Student: The target is PhoU, a phosphate transport regulatory protein from Sphingomonas, possibly just one domain. The site is mostly helical, with some adjoining loop residues.

Target sequence: MTDDPLLLRLGQELDYARRMLDAMGDDLCSDPAVVMRHETALQTVDIAGQMLGHIATVIRSSRREEAVELIGMGDLKARLTRRSLG

Starting nanobody: QVQLVETGGGLVQPGGSLRLSCAASGFDFSDYGMGWARQVPGKGLEWVSYIRSGGRAVYQDSVKGRFTISRDNAKSTVYLQMNSLKPEDTAVYYCATSTFDPGTLGTKSSWGQGTQVTVSS

Computed backbone of the complex, before any changes:
């Protein structure tokens, strides 16, 4: 883990946001009518939460390039490794 | 690439039980919700059950109390335990999930090949 207190606190805030989305998703998922009509939206809540969790893990890591390589979400990994300034 | 392979279908008498399995690969299974849908002959595709990445499950009303969805993240497998089966449960059952599609930067639904369940005397 990094020893930068700001980066540790940023990771914590991302985890809070992930947990808020997870709680919202559990609440929505408890209603079968919502799942039947809005299952794609419910999966999007899960995906967004997963992205926040992966980003939090990278931010807290002392070896960020290694942490990015362990991300299972291929699109997120690709965006995090892209060279934009060349 | 995402692969979903259903097994466990077959012929069973009314009141019987079957357990469907869906082996998943090509994505980080523990991060994604998983679902079961079925194609009833002569009707459209309908959702049966859904389980979130964290394990919260939901069921359509006609199967609630009879079917149980579960997941084993260590085996990258989702299950559907079907009890008290009825002739109207006869269908092809599909496992499904949505992941990122790198070509569109959006979600992409993936489905297995399906497994036939037939409930008949």
């Amino acid at each position: 883990m990094t020893d930068d207190p700001l980066l540790l606190r940023l990771g914590q805030e991302l985890d809070y946001a992930r947990r808020m989305l997870d709680a919202m998703g559990d609440d929505l998922c408890s209603d079968p009518a919502v799942v039947m009509r809005h299952e794609t939206a419910l999966q999007t809540v899960d995906i967004a939460g997963q992205m926040l969790g992966h980003i939090a893990t990278v931010i807290r890591s002392s070896r960020r390039e290694e942490a990015v390589e362990l991300i299972g979400m291929g699109d997120l990994k690709a965006r995090l490794t892209r060279r934009s300034l060349g | 690439q995402v692969q979903l392979v259903e097994t466990g279908g077959g012929l069973v008498q009314p009141g019987g039980s079957l357990r469907l399995s869906c082996a998943a690969s090509g994505f980080d299974f523990s991060d994604y919700g998983m679902g079961w849908a079925r194609q009833v002959p002569g009707k459209g595709l309908e959702w049966v059950s859904y389980i979130r990445s964290g394990g919260r499950a939901v069921y359509q009303d006609s199967v609630k109390g009879r079917f149980t969805i579960s997941r084993d993240n260590a085996k990258s497998t989702v299950y559907l335990q079907m009890n008290s089966l009825k002739p109207e449960d006869t269908a092809v059952y599909y496992c499904a999930t949505s992941t990122f599609d790198p070509g569109t930067l959006g979600t992409k639904s993936s489905w297995g090949q399906g497994t036939q369940v037939t409930v008949s005397s």

Tutor: Every structure and outcome here is computed by a prediction model, and none is measured in a lab.

Student: Binder Arg52, in CDR2, forms salt bridges with target Asp22, Asp26 and Asp46. Can R52D be regarded as beneficial?

Tutor: No, it is predicted to be highly detrimental. No reliable pose emerges, probably because this acidic patch repels aspartate.

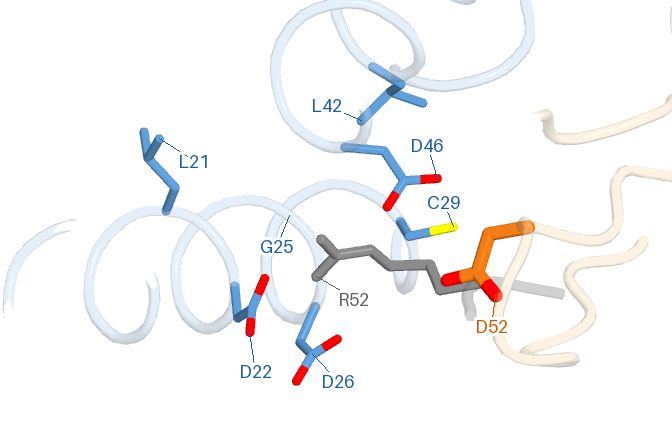
R52D near target Asp22, Asp26 and Asp46, with the old side chain gray, the new one orange and target residues blue. Each close-up shows one of several predicted models, with close polar atoms joined by dashes; the text follows the consensus of the predictions, so the two can differ.

Student: Binder Thr107, in CDR3, grazes target Thr40, Thr44 and Ile47. Give me a call on T107S: keep, cut, or indifferent?

Tutor: Keep; predicted binding improves, making this the current lead. Ser107 only brushes target Thr40, while binder Ser53 gains a backbone hydrogen bond to target Asp46 and binder Tyr50 loses its bond there. Removing a methyl may let the loops settle differently.

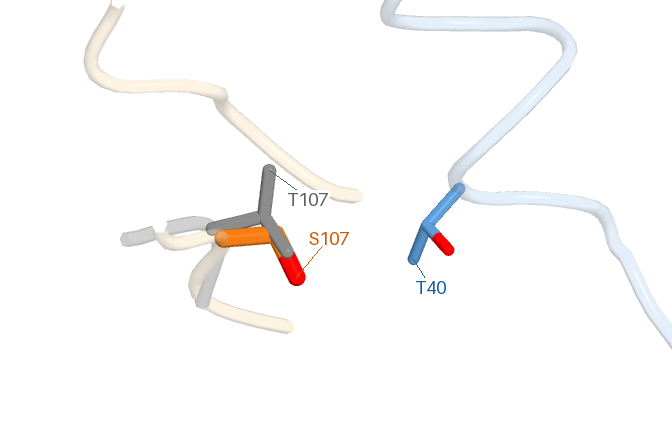
T107S near target Thr40, with the old binder laid onto the new pose.

Student: Binder Tyr32, in CDR1, rests against target Gln43 and Ile47, and binder Ser107 skims target Thr40. Tighter or looser after Y32D+S107N?

Tutor: Much looser, by prediction, with no dependable pose. Replacing an aromatic ring with a charge beside isoleucine may be costly, though neither substitution is isolated.

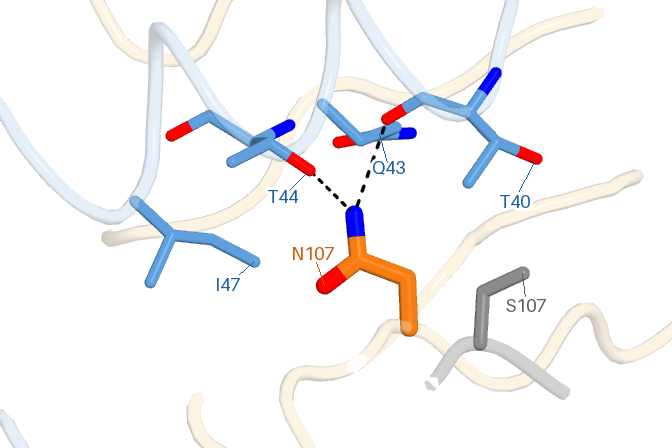
S107N near target Thr40, Gln43, Thr44 and Ile47.

Student: Y32A alone removes that ring from beside target Gln43 and Ile47. Which way does affinity shift?

Tutor: Downward; predicted affinity drops sharply. Ala32 hardly reaches target Gln43 and leaves Ile47, suggesting that the ring supplies important packing.

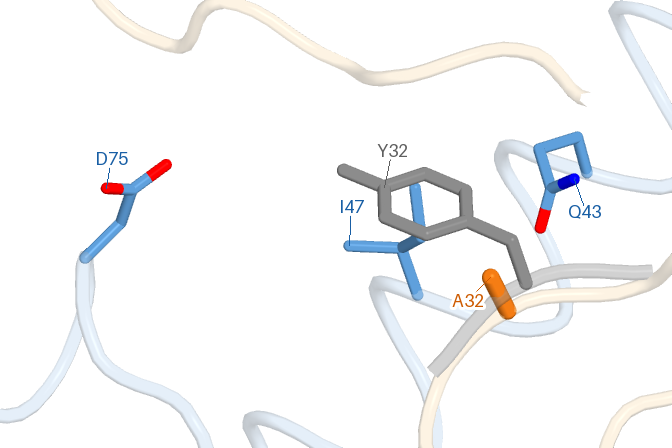
Y32A near target Gln43, Ile47 and Asp75.

Student: In CDR1, Asp28 hydrogen-bonds to the backbone of target Gly74 and Asp75, and Asp31 contacts target Gln50 and Met73. In CDR3, Phe100 lies against target Thr44. Is D28T+D31T+F100Q worth pursuing?

Tutor: Not for binding; the prediction is about unchanged, so the current lead stays. Thr28 loses those bonds, Thr31 keeps a backbone bond to target Gln50, and Gln100 hydrogen-bonds to target Thr40 and Thr44. Gains may offset losses.

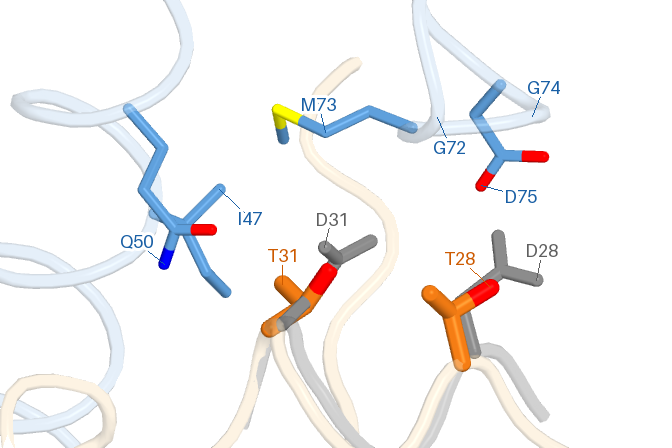
D28T+D31T near target Gln50, Gly72, Met73 and Asp75.

Student: Binder Asp31 bonds to target Gln50 through its backbone, and Val58, in CDR2, sits against target Cys29, Pro32 and Val35. Is D31N+V58T beneficial?

Tutor: Yes, it is predicted to help, and becomes the current lead. Asn31 adds hydrogen bonding and packing with target Gln50, while Thr58 bonds to the backbone of target Cys29. Both add a donor with little change in size, so either could explain the gain.

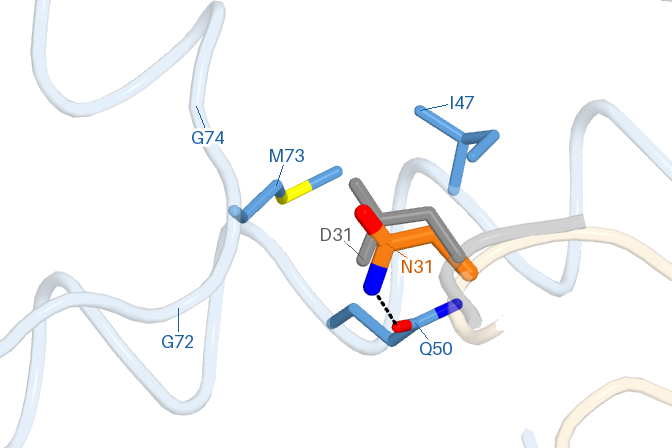
D31N near target Gln50, Gly72 and Met73.

Student: Binder Arg52 pairs with the target's aspartates, and neighboring Ser53 hydrogen-bonds to target Asp46 and Gln50. Your call on R52T+S53H?

Tutor: Cut; modelled binding worsens greatly. His53 still bonds to target Asp46, but Thr52 merely grazes target Cys29. The lost salt bridges are the likeliest cause.

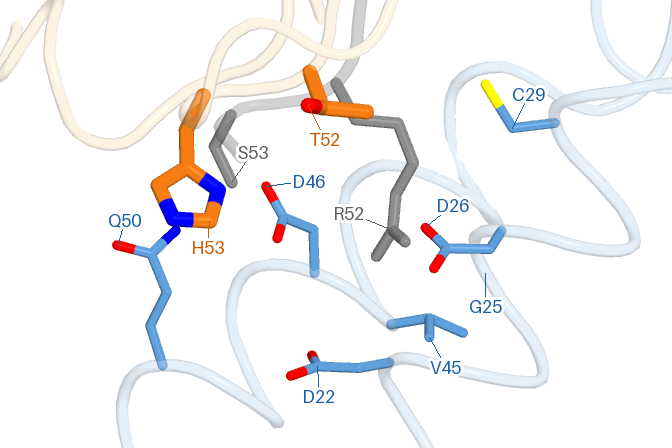
R52T+S53H near target Asp22, Asp26, Asp46 and Gln50.

Student: Binder Asp28 bonds to target Gly74. In CDR2, Tyr50 contacts target Val35, Glu39 and Gln43, and Arg56 forms a salt bridge with target Asp26. Tighter or looser after D28L+Y50R+R56H?

Tutor: Far looser is the prediction. Without a trustworthy pose, the contacts cannot say which substitution is responsible.

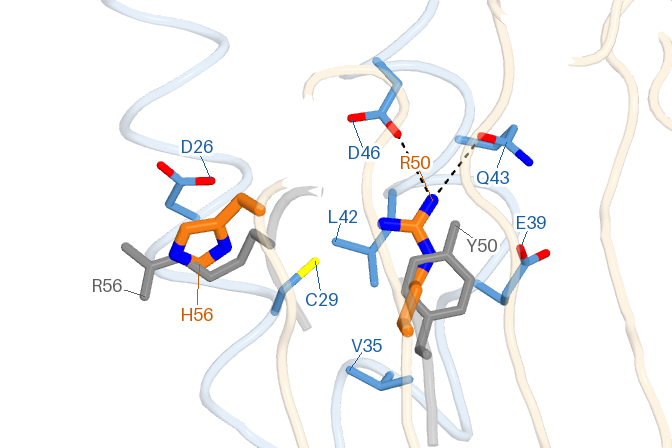
Y50R+R56H near target Asp26, Val35, Gln43 and Asp46.

Student: In CDR3, Ser98 bonds to target Glu39 and Gln43, Phe100 touches target Thr44, and Gly103 has no steady partner. Which way does S98D+F100I+G103E move affinity?

Tutor: Upward; affinity is expected to rise, and this mutant becomes the current lead. Asp98 hydrogen-bonds to target Thr40, Ile100 meets target Gln43, and binder Glu103 and Pro102 settle against target Arg79. An acid plausibly suits that basic neighborhood, though the credit cannot be divided here.

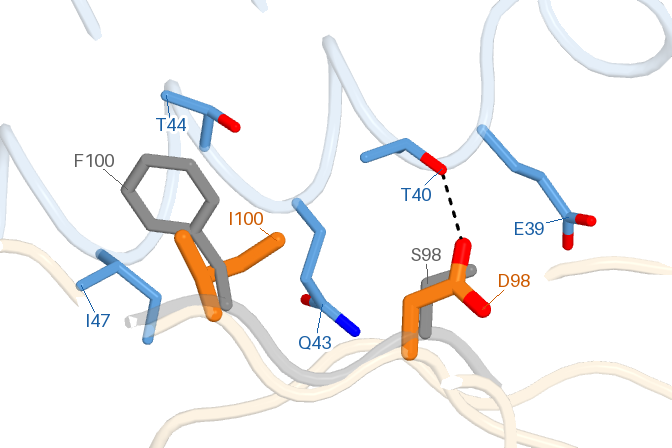
S98D+F100I near target Glu39, Thr40, Gln43 and Thr44.

Student: E103G reverts the binder glutamate lying against target Arg79. Is that worth pursuing?

Tutor: No, it is predicted to bind far worse. Glycine makes no lasting contact. This isolates Glu103 as important in the current lead, probably through its reach and charge.

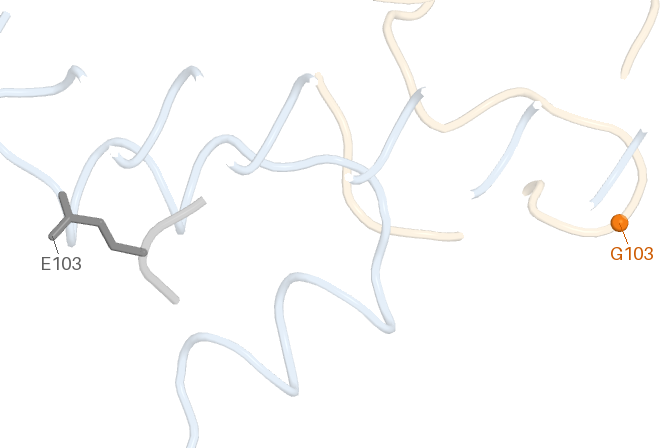
E103G, with the old binder laid onto the new pose and no target residue close enough to draw.

Student: Binder Tyr32 lies on target Gln43 and Ile47, and binder Arg56 on target Asp26 and Cys29. Is Y32D+R56S beneficial?

Tutor: No, it is computed to be very detrimental, leaving no credible pose. Losing the ring could suffice, judging by Y32A.

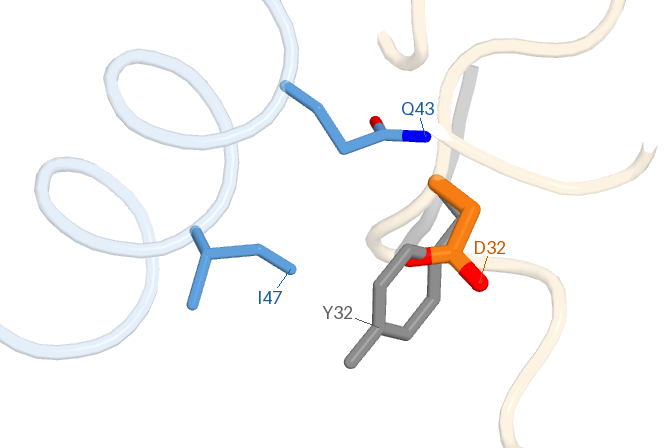
Y32D laid onto the earlier pose, near target Gln43 and Ile47.

Student: In CDR1, Ser30 brushes target Gln50, and Asn31 hydrogen-bonds to it. Keep, cut, or indifferent on S30L+N31Y?

Tutor: Cut; predicted binding falls steeply. Leu30 gains nothing. Tyr31 reaches target Gly72 and Met73 but loses the side-chain bond to Gln50, and binder Pro102 leaves target Met51 and Arg79. The added bulk may disturb how the nanobody sits.

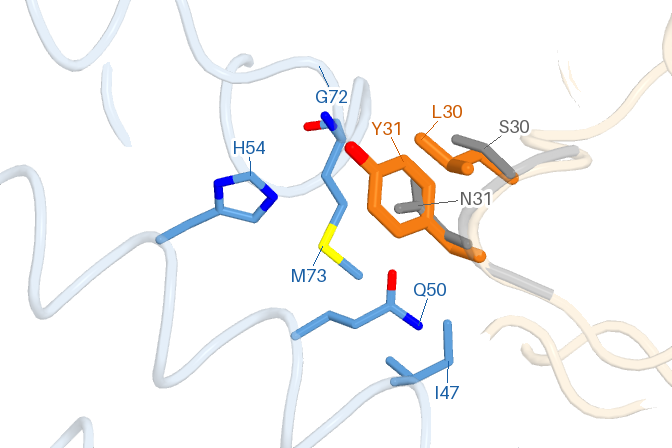
S30L+N31Y near target Gln50, His54, Gly72 and Met73.

Student: Binder Asp28 bonds to target Gly74, and binder Arg52 pairs with target Asp26 and Asp46. Tighter or looser after D28T+R52T?

Tutor: Much looser in the model, with no settled pose. D28T appears earlier in a neutral mutant, so suspicion falls on losing the arginine.

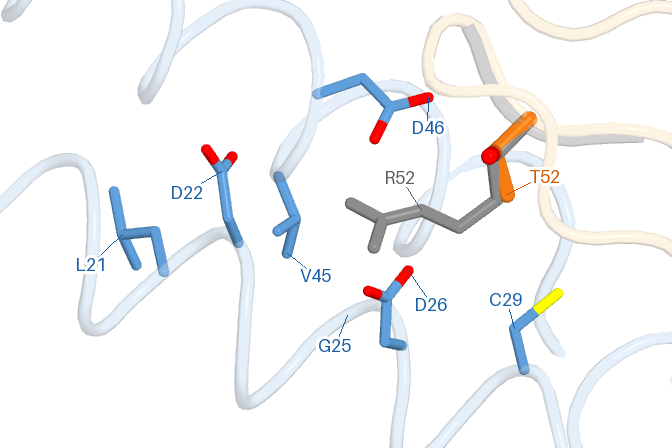
R52T laid onto the earlier pose, near target Asp22, Asp26 and Asp46.

Student: Binder Arg56 touches target Asp26 and Cys29. In CDR3, Pro102 touches target Met51 and Arg79, while Ser109 has no stable contact. Where does R56G+P102I+S109E send affinity?

Tutor: In neither direction; predicted affinity is about the same, and the current lead stays. Gly56 barely reaches target Cys29, Ile102 keeps proline's partners and adds target Ile47, and Glu109 stays unengaged. Binder Arg56 seems dispensable, unless the other substitutions compensate.

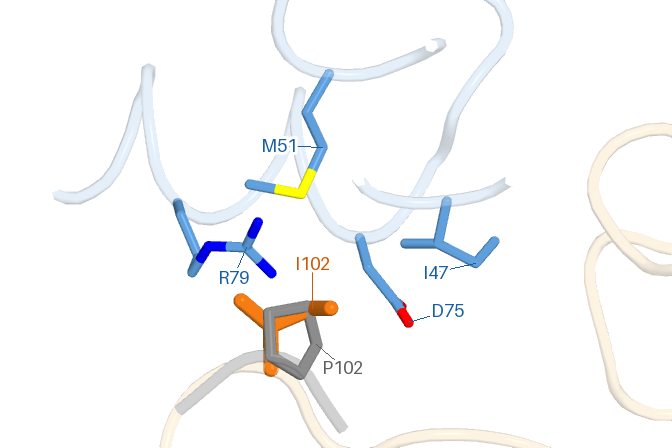
P102I near target Ile47, Met51, Asp75 and Arg79.

Student: Binder Tyr32 and Ile100 both contact target Gln43, while binder Thr58 fits against target Cys29, Pro32 and Val35. Is Y32S+T58F+I100L worth pursuing?

Tutor: No, it is expected to bind far worse, and no convincing pose appears. Losing Tyr32 is again plausible as the cause, and phenylalanine may also crowd threonine's spot.

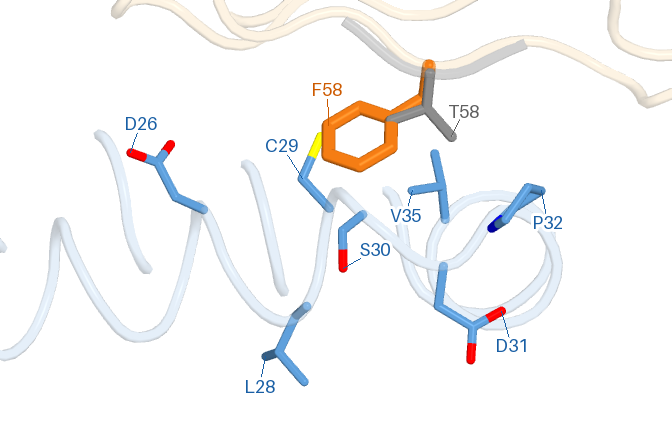
T58F laid onto the earlier pose, near target Cys29, Pro32 and Val35.

Student: Y32Q+R52H+I100W changes those same partners of target Gln43, plus the arginine facing the acidic patch. Is it beneficial?

Tutor: No, the predicted harm is large, and the pose is uncertain. It probably sacrifices both aromatic packing and salt bridges; tryptophan's effect cannot be separated.

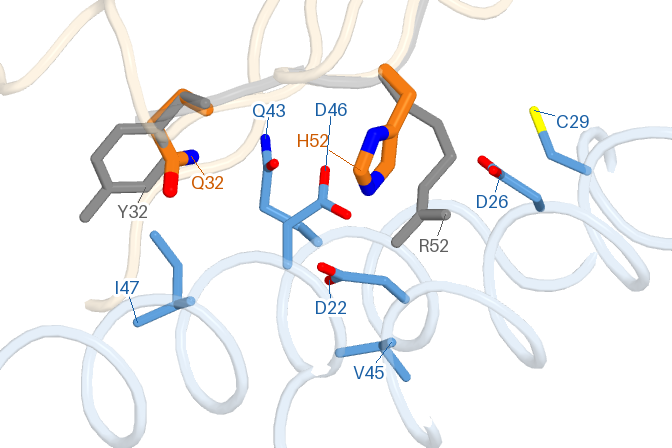
Y32Q+R52H laid onto the earlier pose, near target Asp26, Gln43, Asp46 and Ile47.

Student: Take Y32P+Y50R+R56G. Tyr32 touches target Gln43 and Ile47; Tyr50 touches target Val35, Glu39 and Leu42; Arg56 touches target Asp26 and Cys29. Your call?

Tutor: Cut; computed binding is much worse, and the pose shifts. Arg50 forms a salt bridge with target Asp46, but Pro32 has no steady contact and Gly56 only skims target Cys29. Proline removes the aromatic ring and may distort CDR1.

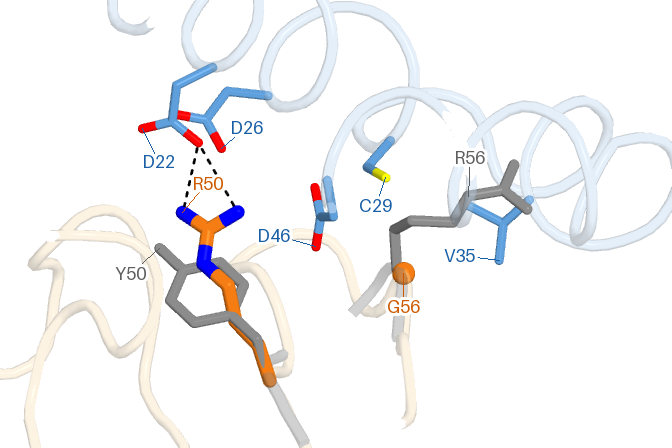
Y50R+R56G near target Asp26, Cys29 and Asp46, with the old binder laid onto the new pose.

Student: Binder Gly33, in CDR1, bonds through its backbone to target Gln43. Tighter or looser after G33H?

Tutor: Far looser, as modelled, with no reliable placement. The backbone probably approaches too closely to accommodate histidine.

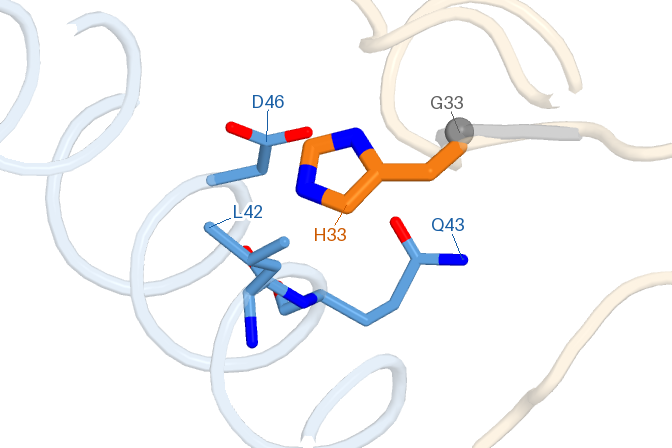
G33H laid onto the earlier pose, near target Leu42, Gln43 and Asp46.

Student: Binder Tyr50 lies against target Val35, Glu39 and Leu42, and binder Asp98 bonds to target Thr40 and Gln43. Which way does Y50R+D98S shift affinity?

Tutor: Upward; predicted affinity rises, making this the current lead. Arg50 retains packing with target Val35 and Leu42, hydrogen-bonds to Gln43 and forms a salt bridge with Asp46. Ser98 keeps only the backbone bond to target Gln43. More positive charge likely suits this acidic surface, though neither substitution is isolated. The earlier Y50R mutants may have suffered from their accompanying substitutions.

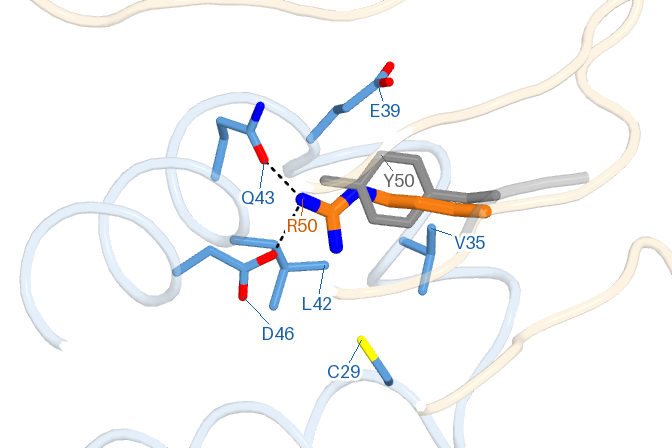
Y50R near target Val35, Leu42, Gln43 and Asp46.

Student: Which design is best overall?

Tutor: This one, predicted to bind far better than the start. It carries D31N+Y50R+V58T+F100I+G103E+T107S, with position 98 back to serine.

Final sequence: QVQLVETGGGLVQPGGSLRLSCAASGFDFSNYGMGWARQVPGKGLEWVSRIRSGGRATYQDSVKGRFTISRDNAKSTVYLQMNSLKPEDTAVYYCATSTIDPETLGSKSSWGQGTQVTVSS

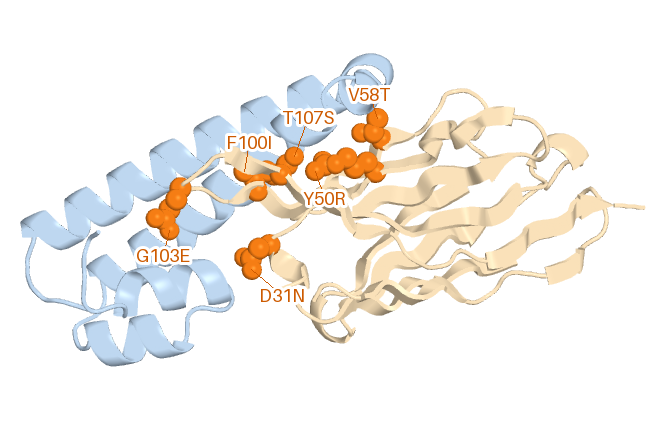
The final complex, with the target pale blue, the binder pale orange and side chains that differ from the start as orange spheres.

Student: What does this target want from a binder?

Tutor: The predictions favor positive charge in CDR2: Arg52 facing target Asp22, Asp26 and Asp46, probably helped by binder Arg50. In CDR1, they favor aromatic Tyr32 against target Ile47, and tiny Gly33 with its backbone bonded to target Gln43. In CDR3, they favor acidic Glu103, which in the final model touches target Arg79 and forms a salt bridge with target Arg82.

Serine is preferred to threonine at binder position 107. Compact hydrogen-bond donors at 31 and 58 and isoleucine at 100 also fit, though their support comes only from combined substitutions. Positions 56, 102 and 109 look more tolerant. The predictions argue against replacing binder Tyr32 or Arg52, stripping away Glu103, or adding bulk at 33 or at 30 and 31 together.